The target is a DUF5615 domain-containing protein.

Target sequence: MTIWVDAHLSPAIATWIISSFRITALALRDVGLRDAEDSEIFEAAKAQAIILMTKDSDFVDLVGLLGSPPQIIWLTCGNTSNARLREILSATLPEALQLLRAGEALVEISGD

Starting nanobody, numbered sequentially along the chain: EVQLVESGGGLVQPGRSLTLSCAASGFTVSTKVMGWYRQAPGKQRELVAAIWKDYTEYADSVKGRFTISRDNAKNSIYLQMNSLRPEDTALYYCAASIKGRLKVYWGQGTQVTVSS

In silico complex, binder last:
Amino acid sequence: MTIWVDAHLSPAIATWIISSFRITALALRDVGLRDAEDSEIFEAAKAQAIILMTKDSDFVDLVGLLGSPPQIIWLTCGNTSNARLREILSATLPEALQLLRAGEALVEISGD
Amino acid sequence: EVQLVESGGGLVQPGRSLTLSCAASGFTVSTKVMGWYRQAPGKQRELVAAIWKDYTEYADSVKGRFTISRDNAKNSIYLQMNSLRPEDTALYYCAASIKGRLKVYWGQGTQVTVSS
């Protein structure tokens, strides 16, 4: 199970996910996709069966029409500090990971 | 209100070509995920082709024979179907995924029948 953290999120979130949940997480810059077009990101994520953590609903729409892989963690909590995002993920990511392991294509994390 | 209106289906002989059209209203096609699905009698609906920005994807069974395209001025997508085979016989649906949450909008379908 590997998570890619979208470029609009701090790379520090990936590092924190690794240390906090002991799963593989990488920022897009660390897989060579920092400045990649969204289609390039989707193709790479599909090929490697990645879980993509993103705020961008376009990836949700792609999975909606094309199916998994990839799987999506869709962040709808708005613009947040890294500290607030870590609070939200601490409360929500354990269950989200269980749903993704069970085969859910999409898990939405709103912070509520 | 989102509407998708397909046209261009018909009865054709094997080896011939057809072009399907899908006119969209209620949204702009240029940046949205859109595609063509088909459903033969007694079978599940299956992806034929999809388009999003510069990305296209095709079912293996149609690669090299079918081409999806988009015309932003007409707010439409197309499916050029060449070298048609009897197994391409199906109801063809235009589809759009627009508002997240895995919601897909469907047209009414246009019938393509390939028969000698």

All structures and binding outcomes described here are computed predictions, not measurements.

## S97->N in CDR3

The binder change S97->N ranks worse than the starting design, which remains the incumbent. Asparagine, like serine, rests against target D61 and hydrogen-bonds to its backbone, and binder V104 gains contact with target L65. These contacts do not explain the decline.

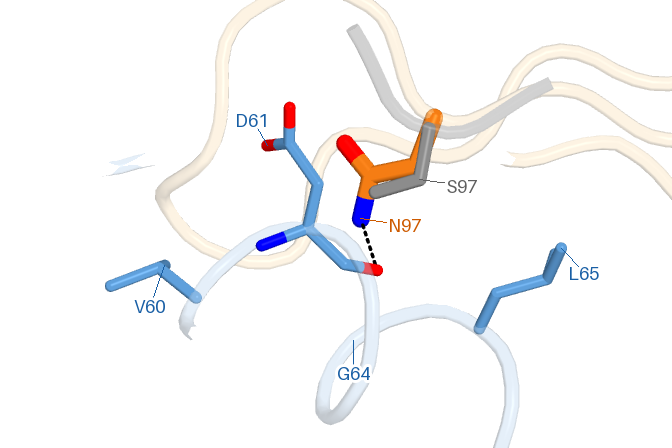
S97->N beside target V60, D61, G64 and L65, with the old side chain gray, the new one orange and target residues blue. Here and below, any dashes link polar atoms that lie close in one sampled model; the text follows the consensus of the predictions, so the two can differ.

## K53->R in CDR2

With K53->R, the variant ranks about level with the incumbent, and lysine stays. Either side chain forms salt bridges with target D38 and D58, so arginine's broader charged group appears to add nothing here.

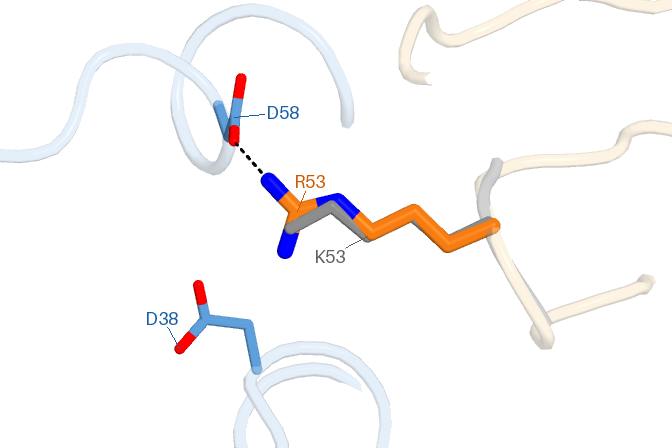
K53->R with target D38 and D58.

## Y55->W in CDR2

Y55->W leaves the ranking essentially unchanged and is not kept. Tyrosine lies against target S39, F42 and E43. Tryptophan trades F42 for L62 and L66 and hydrogen-bonds to E43, while binder V104 meets target L65. However, binder D54 loses its hydrogen bond to S39, and binder E57 its contact with L66. Gains and losses plausibly cancel.

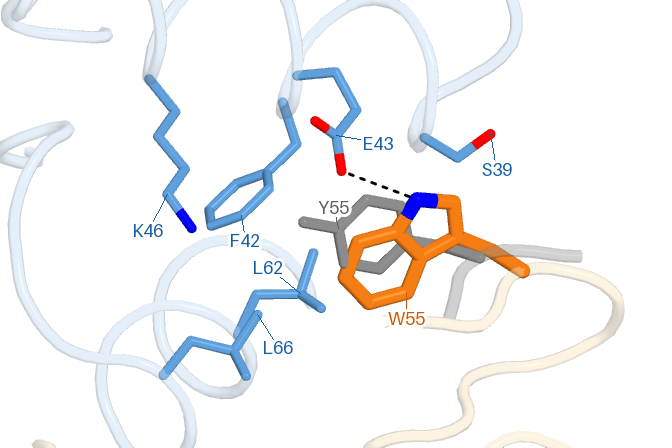
Y55->W among target S39, F42, E43, K46, L62 and L66.

## S97->K in CDR3

The S97->K variant ranks worse. Lysine replaces the hydrogen bond to the backbone of target D61 with a salt bridge to its side chain. Binder V104 gains contact with target L65, but binder L102 leaves target V63 and G64, and binder R101 loses its salt bridge to target E108. Accommodating the long lysine may displace the loop.

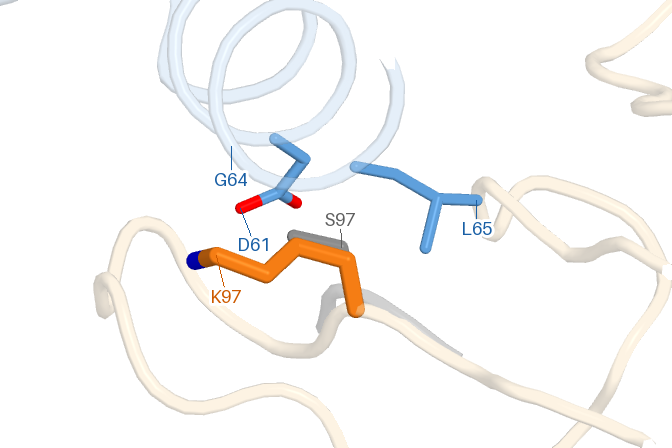
S97->K near target D61, G64 and L65.

## V104->P in CDR3

V104->P ranks better, and this variant becomes the incumbent. Valine only grazes target G64 and L65, whereas proline sits against L65, and binder K99 now meets target S57. Three polar links disappear: binder K53 to target D58, binder S97 to the backbone of target D61, and binder R101 to target E108. Proline's nonpolar ring restricts the backbone and may hold the loop in a shape worth more than those links.

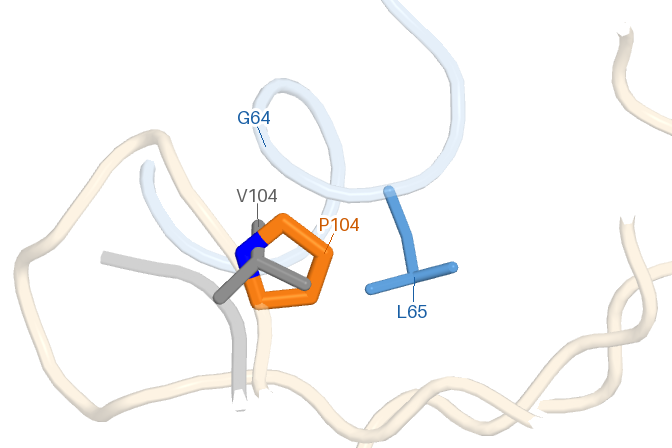
V104->P beside target G64 and L65.

## V33->F in CDR1

Made on the new incumbent, V33->F ranks far worse. Valine fits against target D61, L62 and L65 on one face of a helix. With phenylalanine, no reliable arrangement of the complex is predicted, which suggests that the space is too tight for an aromatic ring.

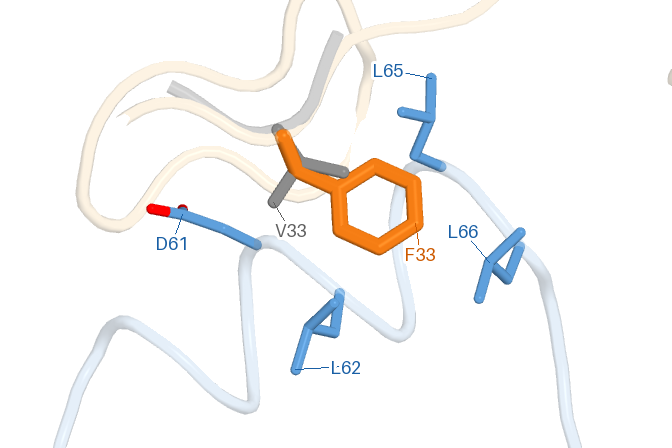
V33->F with target D61, L62, L65 and L66.

## G100->S in CDR3

The variant carrying G100->S ranks much worse. Serine keeps the backbone hydrogen bond to target D61 and adds contact with target W74. Binder K53 bridges to target D38 and D58 and binder S97 regains its hydrogen bond, while binder K99 leaves target S57. The loop may need a backbone conformation that glycine adopts more easily than serine.

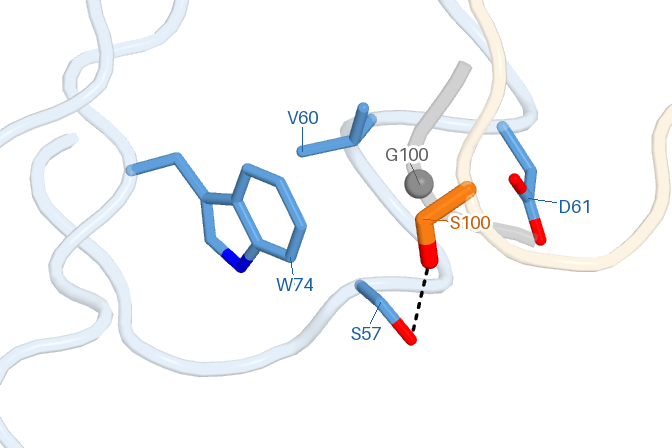
G100->S among target S57, V60, D61 and W74.

## S97->N alongside P104

S97->N, now combined with P104, ranks far worse than the incumbent. Serine here simply rests on target D61, and asparagine restores the hydrogen bond to that residue's backbone. Yet binder A50, K99 and L102 lose contact with target L66, S57 and V63, respectively. One hydrogen bond seems poor compensation for looser packing elsewhere.

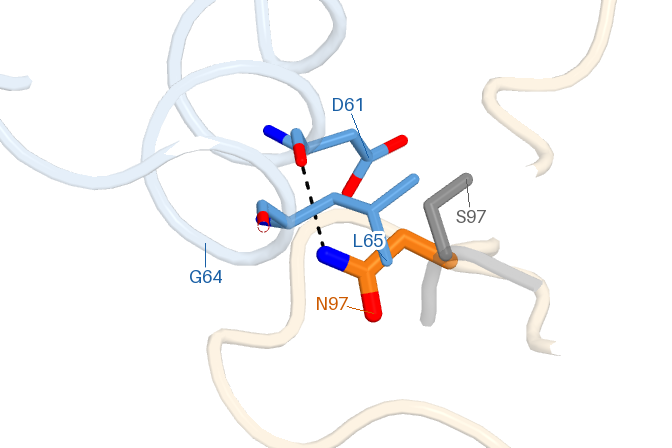
S97->N near target D61, G64 and L65.

## K53->R alongside P104

In the presence of P104, K53->R ranks worse. The incumbent's lysine hardly reaches target D38 and D58. Arginine forms salt bridges with both, while binder K99 loses target S57. Since arginine helps in neither background, these charge pairs may barely repay the cost of shedding water.

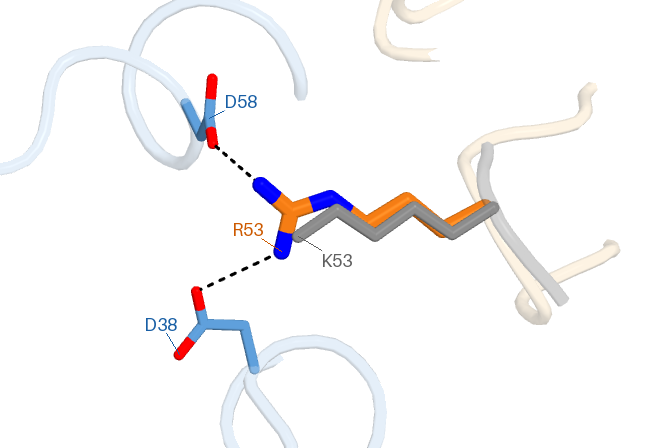
K53->R beside target D38 and D58.

## W52->F in CDR2

The change W52->F gives a variant that ranks worse. Tryptophan spans target D38, S39, D58 and L62, but phenylalanine covers only the last two. Binder A50 also parts from target L66, and binder Y55 from target F42, although binder K53 regains its bridge to D58. The smaller ring probably underfills this surface.

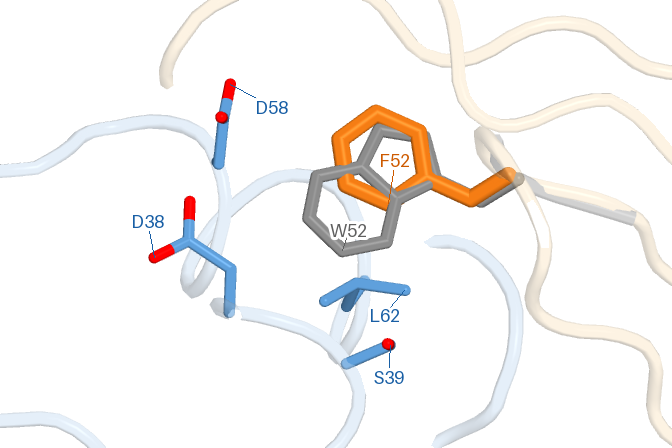
W52->F with target D38, S39, D58 and L62.

## W52->K in CDR2

W52->K ranks far worse than the incumbent. A positive charge might seem suited to target D38 and D58, but the binder can no longer be placed with confidence. Together with the phenylalanine result, this suggests that the site needs tryptophan's broad, flat surface more than a complementary charge.

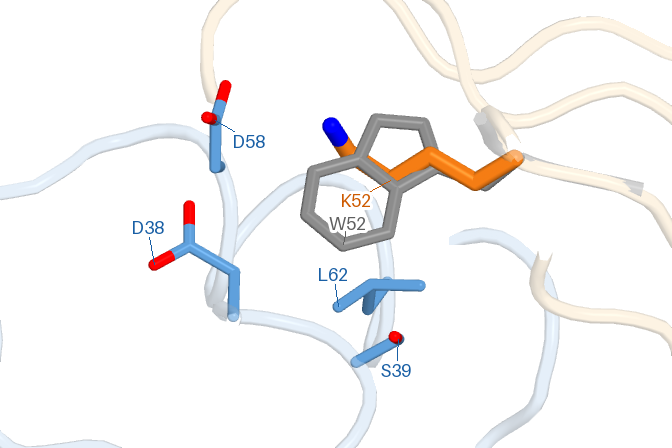
W52->K among target D38, S39, D58 and L62.

## L102->I in CDR3

With L102->I, the design ranks much worse. Leucine nestles against target V63, G64 and L106, whereas isoleucine merely brushes G64. Binder S97 recovers its hydrogen bond, and binder K99 leaves target S57. The two side chains are isomers, so shape is the likely cause: branching next to the backbone appears to keep isoleucine out of this nonpolar patch.

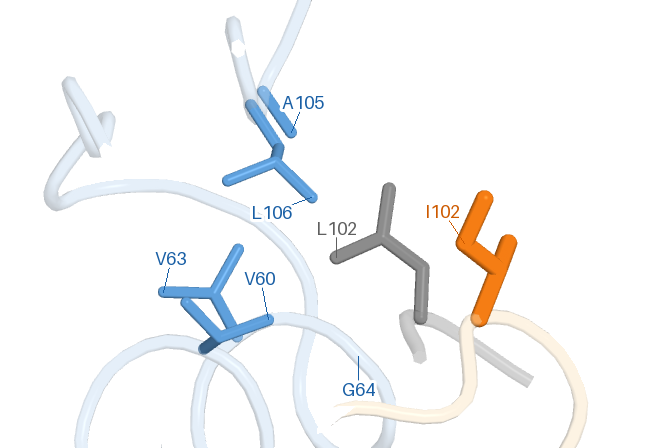
L102->I near target V60, V63, G64, A105 and L106.

## K99->N in CDR3

The K99->N variant ranks far worse. Lysine's contact with target S57 gives way to a hydrogen bond from the asparagine backbone to target D61. Binder K53 and S97 regain polar links to target D58 and D61, but binder L102 loses target V63. Again, extra polar bonds accompany what may be a poorer seating of the loop.

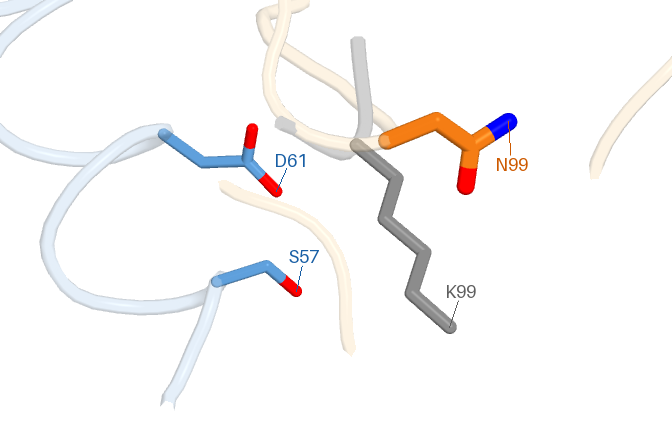
K99->N with target S57 and D61.

## K99->L in CDR3

K99->L also ranks far worse. Leucine gives up target S57 and scarcely meets target D61. Binder K53 bridges to target D38 and D58 and the S97 hydrogen bond returns, yet binder L102 again loses target V63. A polar and a nonpolar replacement share this loss, so lysine may support the loop's packing indirectly.

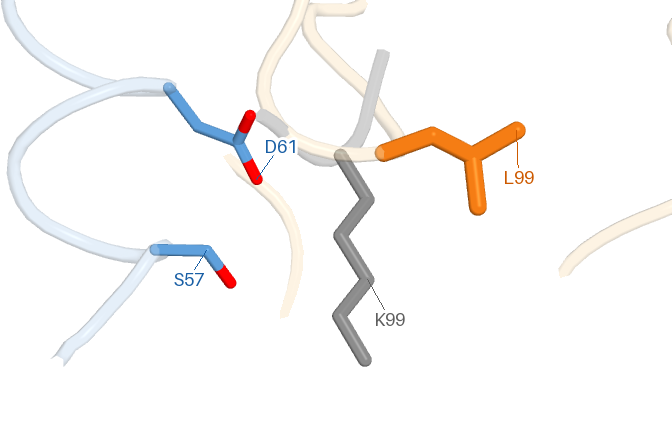
K99->L beside target S57 and D61.

## E57->D in CDR2

The binder change E57->D ranks much worse. Glutamate both pairs with target K46 and lies against target L66. Aspartate, one methylene shorter, keeps only the salt bridge. Although binder K53 regains target D58 and binder Y55 reaches target L62, the lost nonpolar contact appears to matter more.

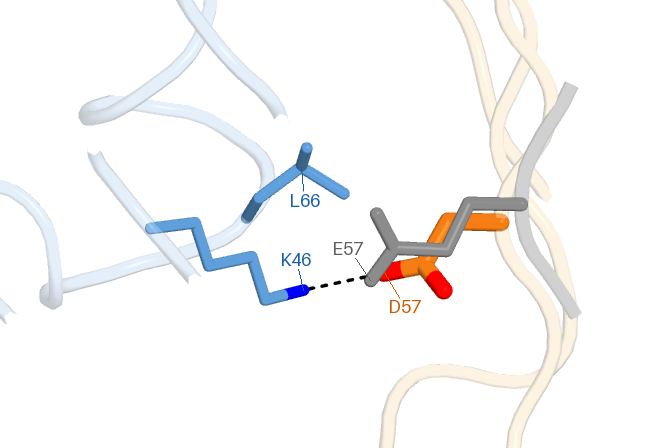
E57->D with target K46 and L66.

## E57->Y in CDR2

The E57->Y variant ranks better and becomes the incumbent, retaining P104. Tyrosine forgoes the salt bridge to target K46 but keeps contact with target L66. Nearby, binder Y55 gains a hydrogen bond to target E43 and contact with target L62. Read alongside aspartate, this suggests that covering L66 counts for more than pairing charges, perhaps helped by a better fit of Y55.

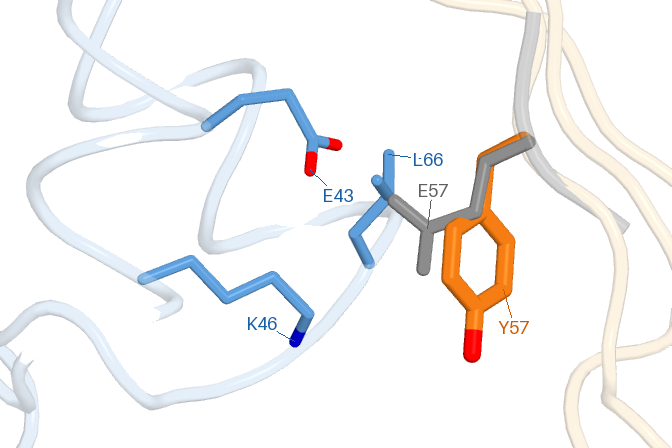
E57->Y near target E43, K46 and L66.

## K99->P in CDR3

K99->P ranks worse than the new incumbent, so lysine stays. By now lysine only skims target S57 and D61, and proline only skims D61. The clearer difference lies further along the loop, where binder P104 loses target L65. A second proline may constrain CDR3 in a less suitable shape.

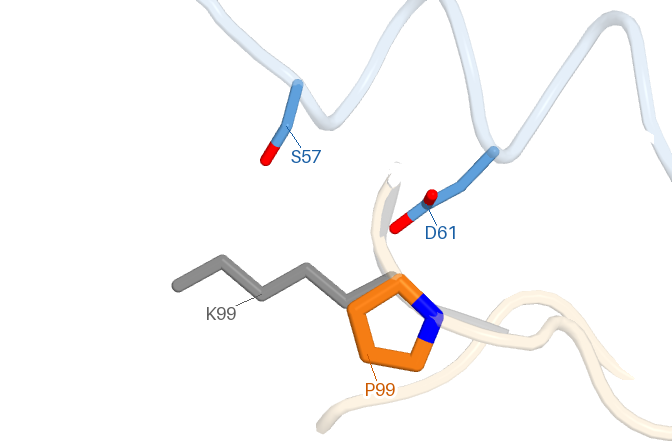
K99->P with target S57 and D61.

## What the target wants from a binder

The best design carries E57->Y and V104->P, and it ranks far better than the start, with a confidently predicted interface.

Final sequence: EVQLVESGGGLVQPGRSLTLSCAASGFTVSTKVMGWYRQAPGKQRELVAAIWKDYTYYADSVKGRFTISRDNAKNSIYLQMNSLRPEDTALYYCAASIKGRLKPYWGQGTQVTVSS

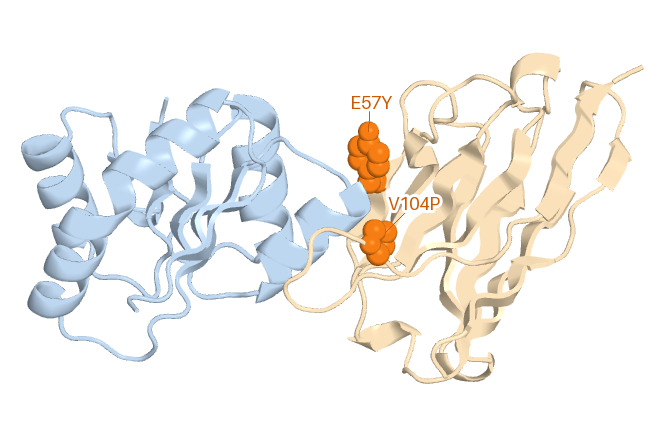
The final complex, with the target pale blue, the binder pale orange and the changed side chains, Y57 and P104, as orange spheres.

The predictions favor close nonpolar packing around the target helix that carries D61 through L66. Binder V33 meets D61, L62 and L65, and appears to need a compact side chain. Binder L47, A50, Y55 and Y57 surround target L66, with tyrosine preferred to either acid at position 57. Position 52 favors the full tryptophan ring, reaching from target D38 and S39 to D58 and L62. Hydrogen bonds complete the fit, from binder Y37 to the target L65 backbone, binder Y55 to target E43, and the binder G100 backbone to target D61.

In CDR3, the predictions favor a small serine at 97, lysine at 99, glycine at 100, leucine at 102 against target V63, G64 and L106, and proline at 104 against target L65. They disfavor a bulky ring at 33, smaller side chains at 52, aspartate at 57 and isoleucine at 102. They also repeatedly disfavor gaining a salt bridge or hydrogen bond at the expense of packing.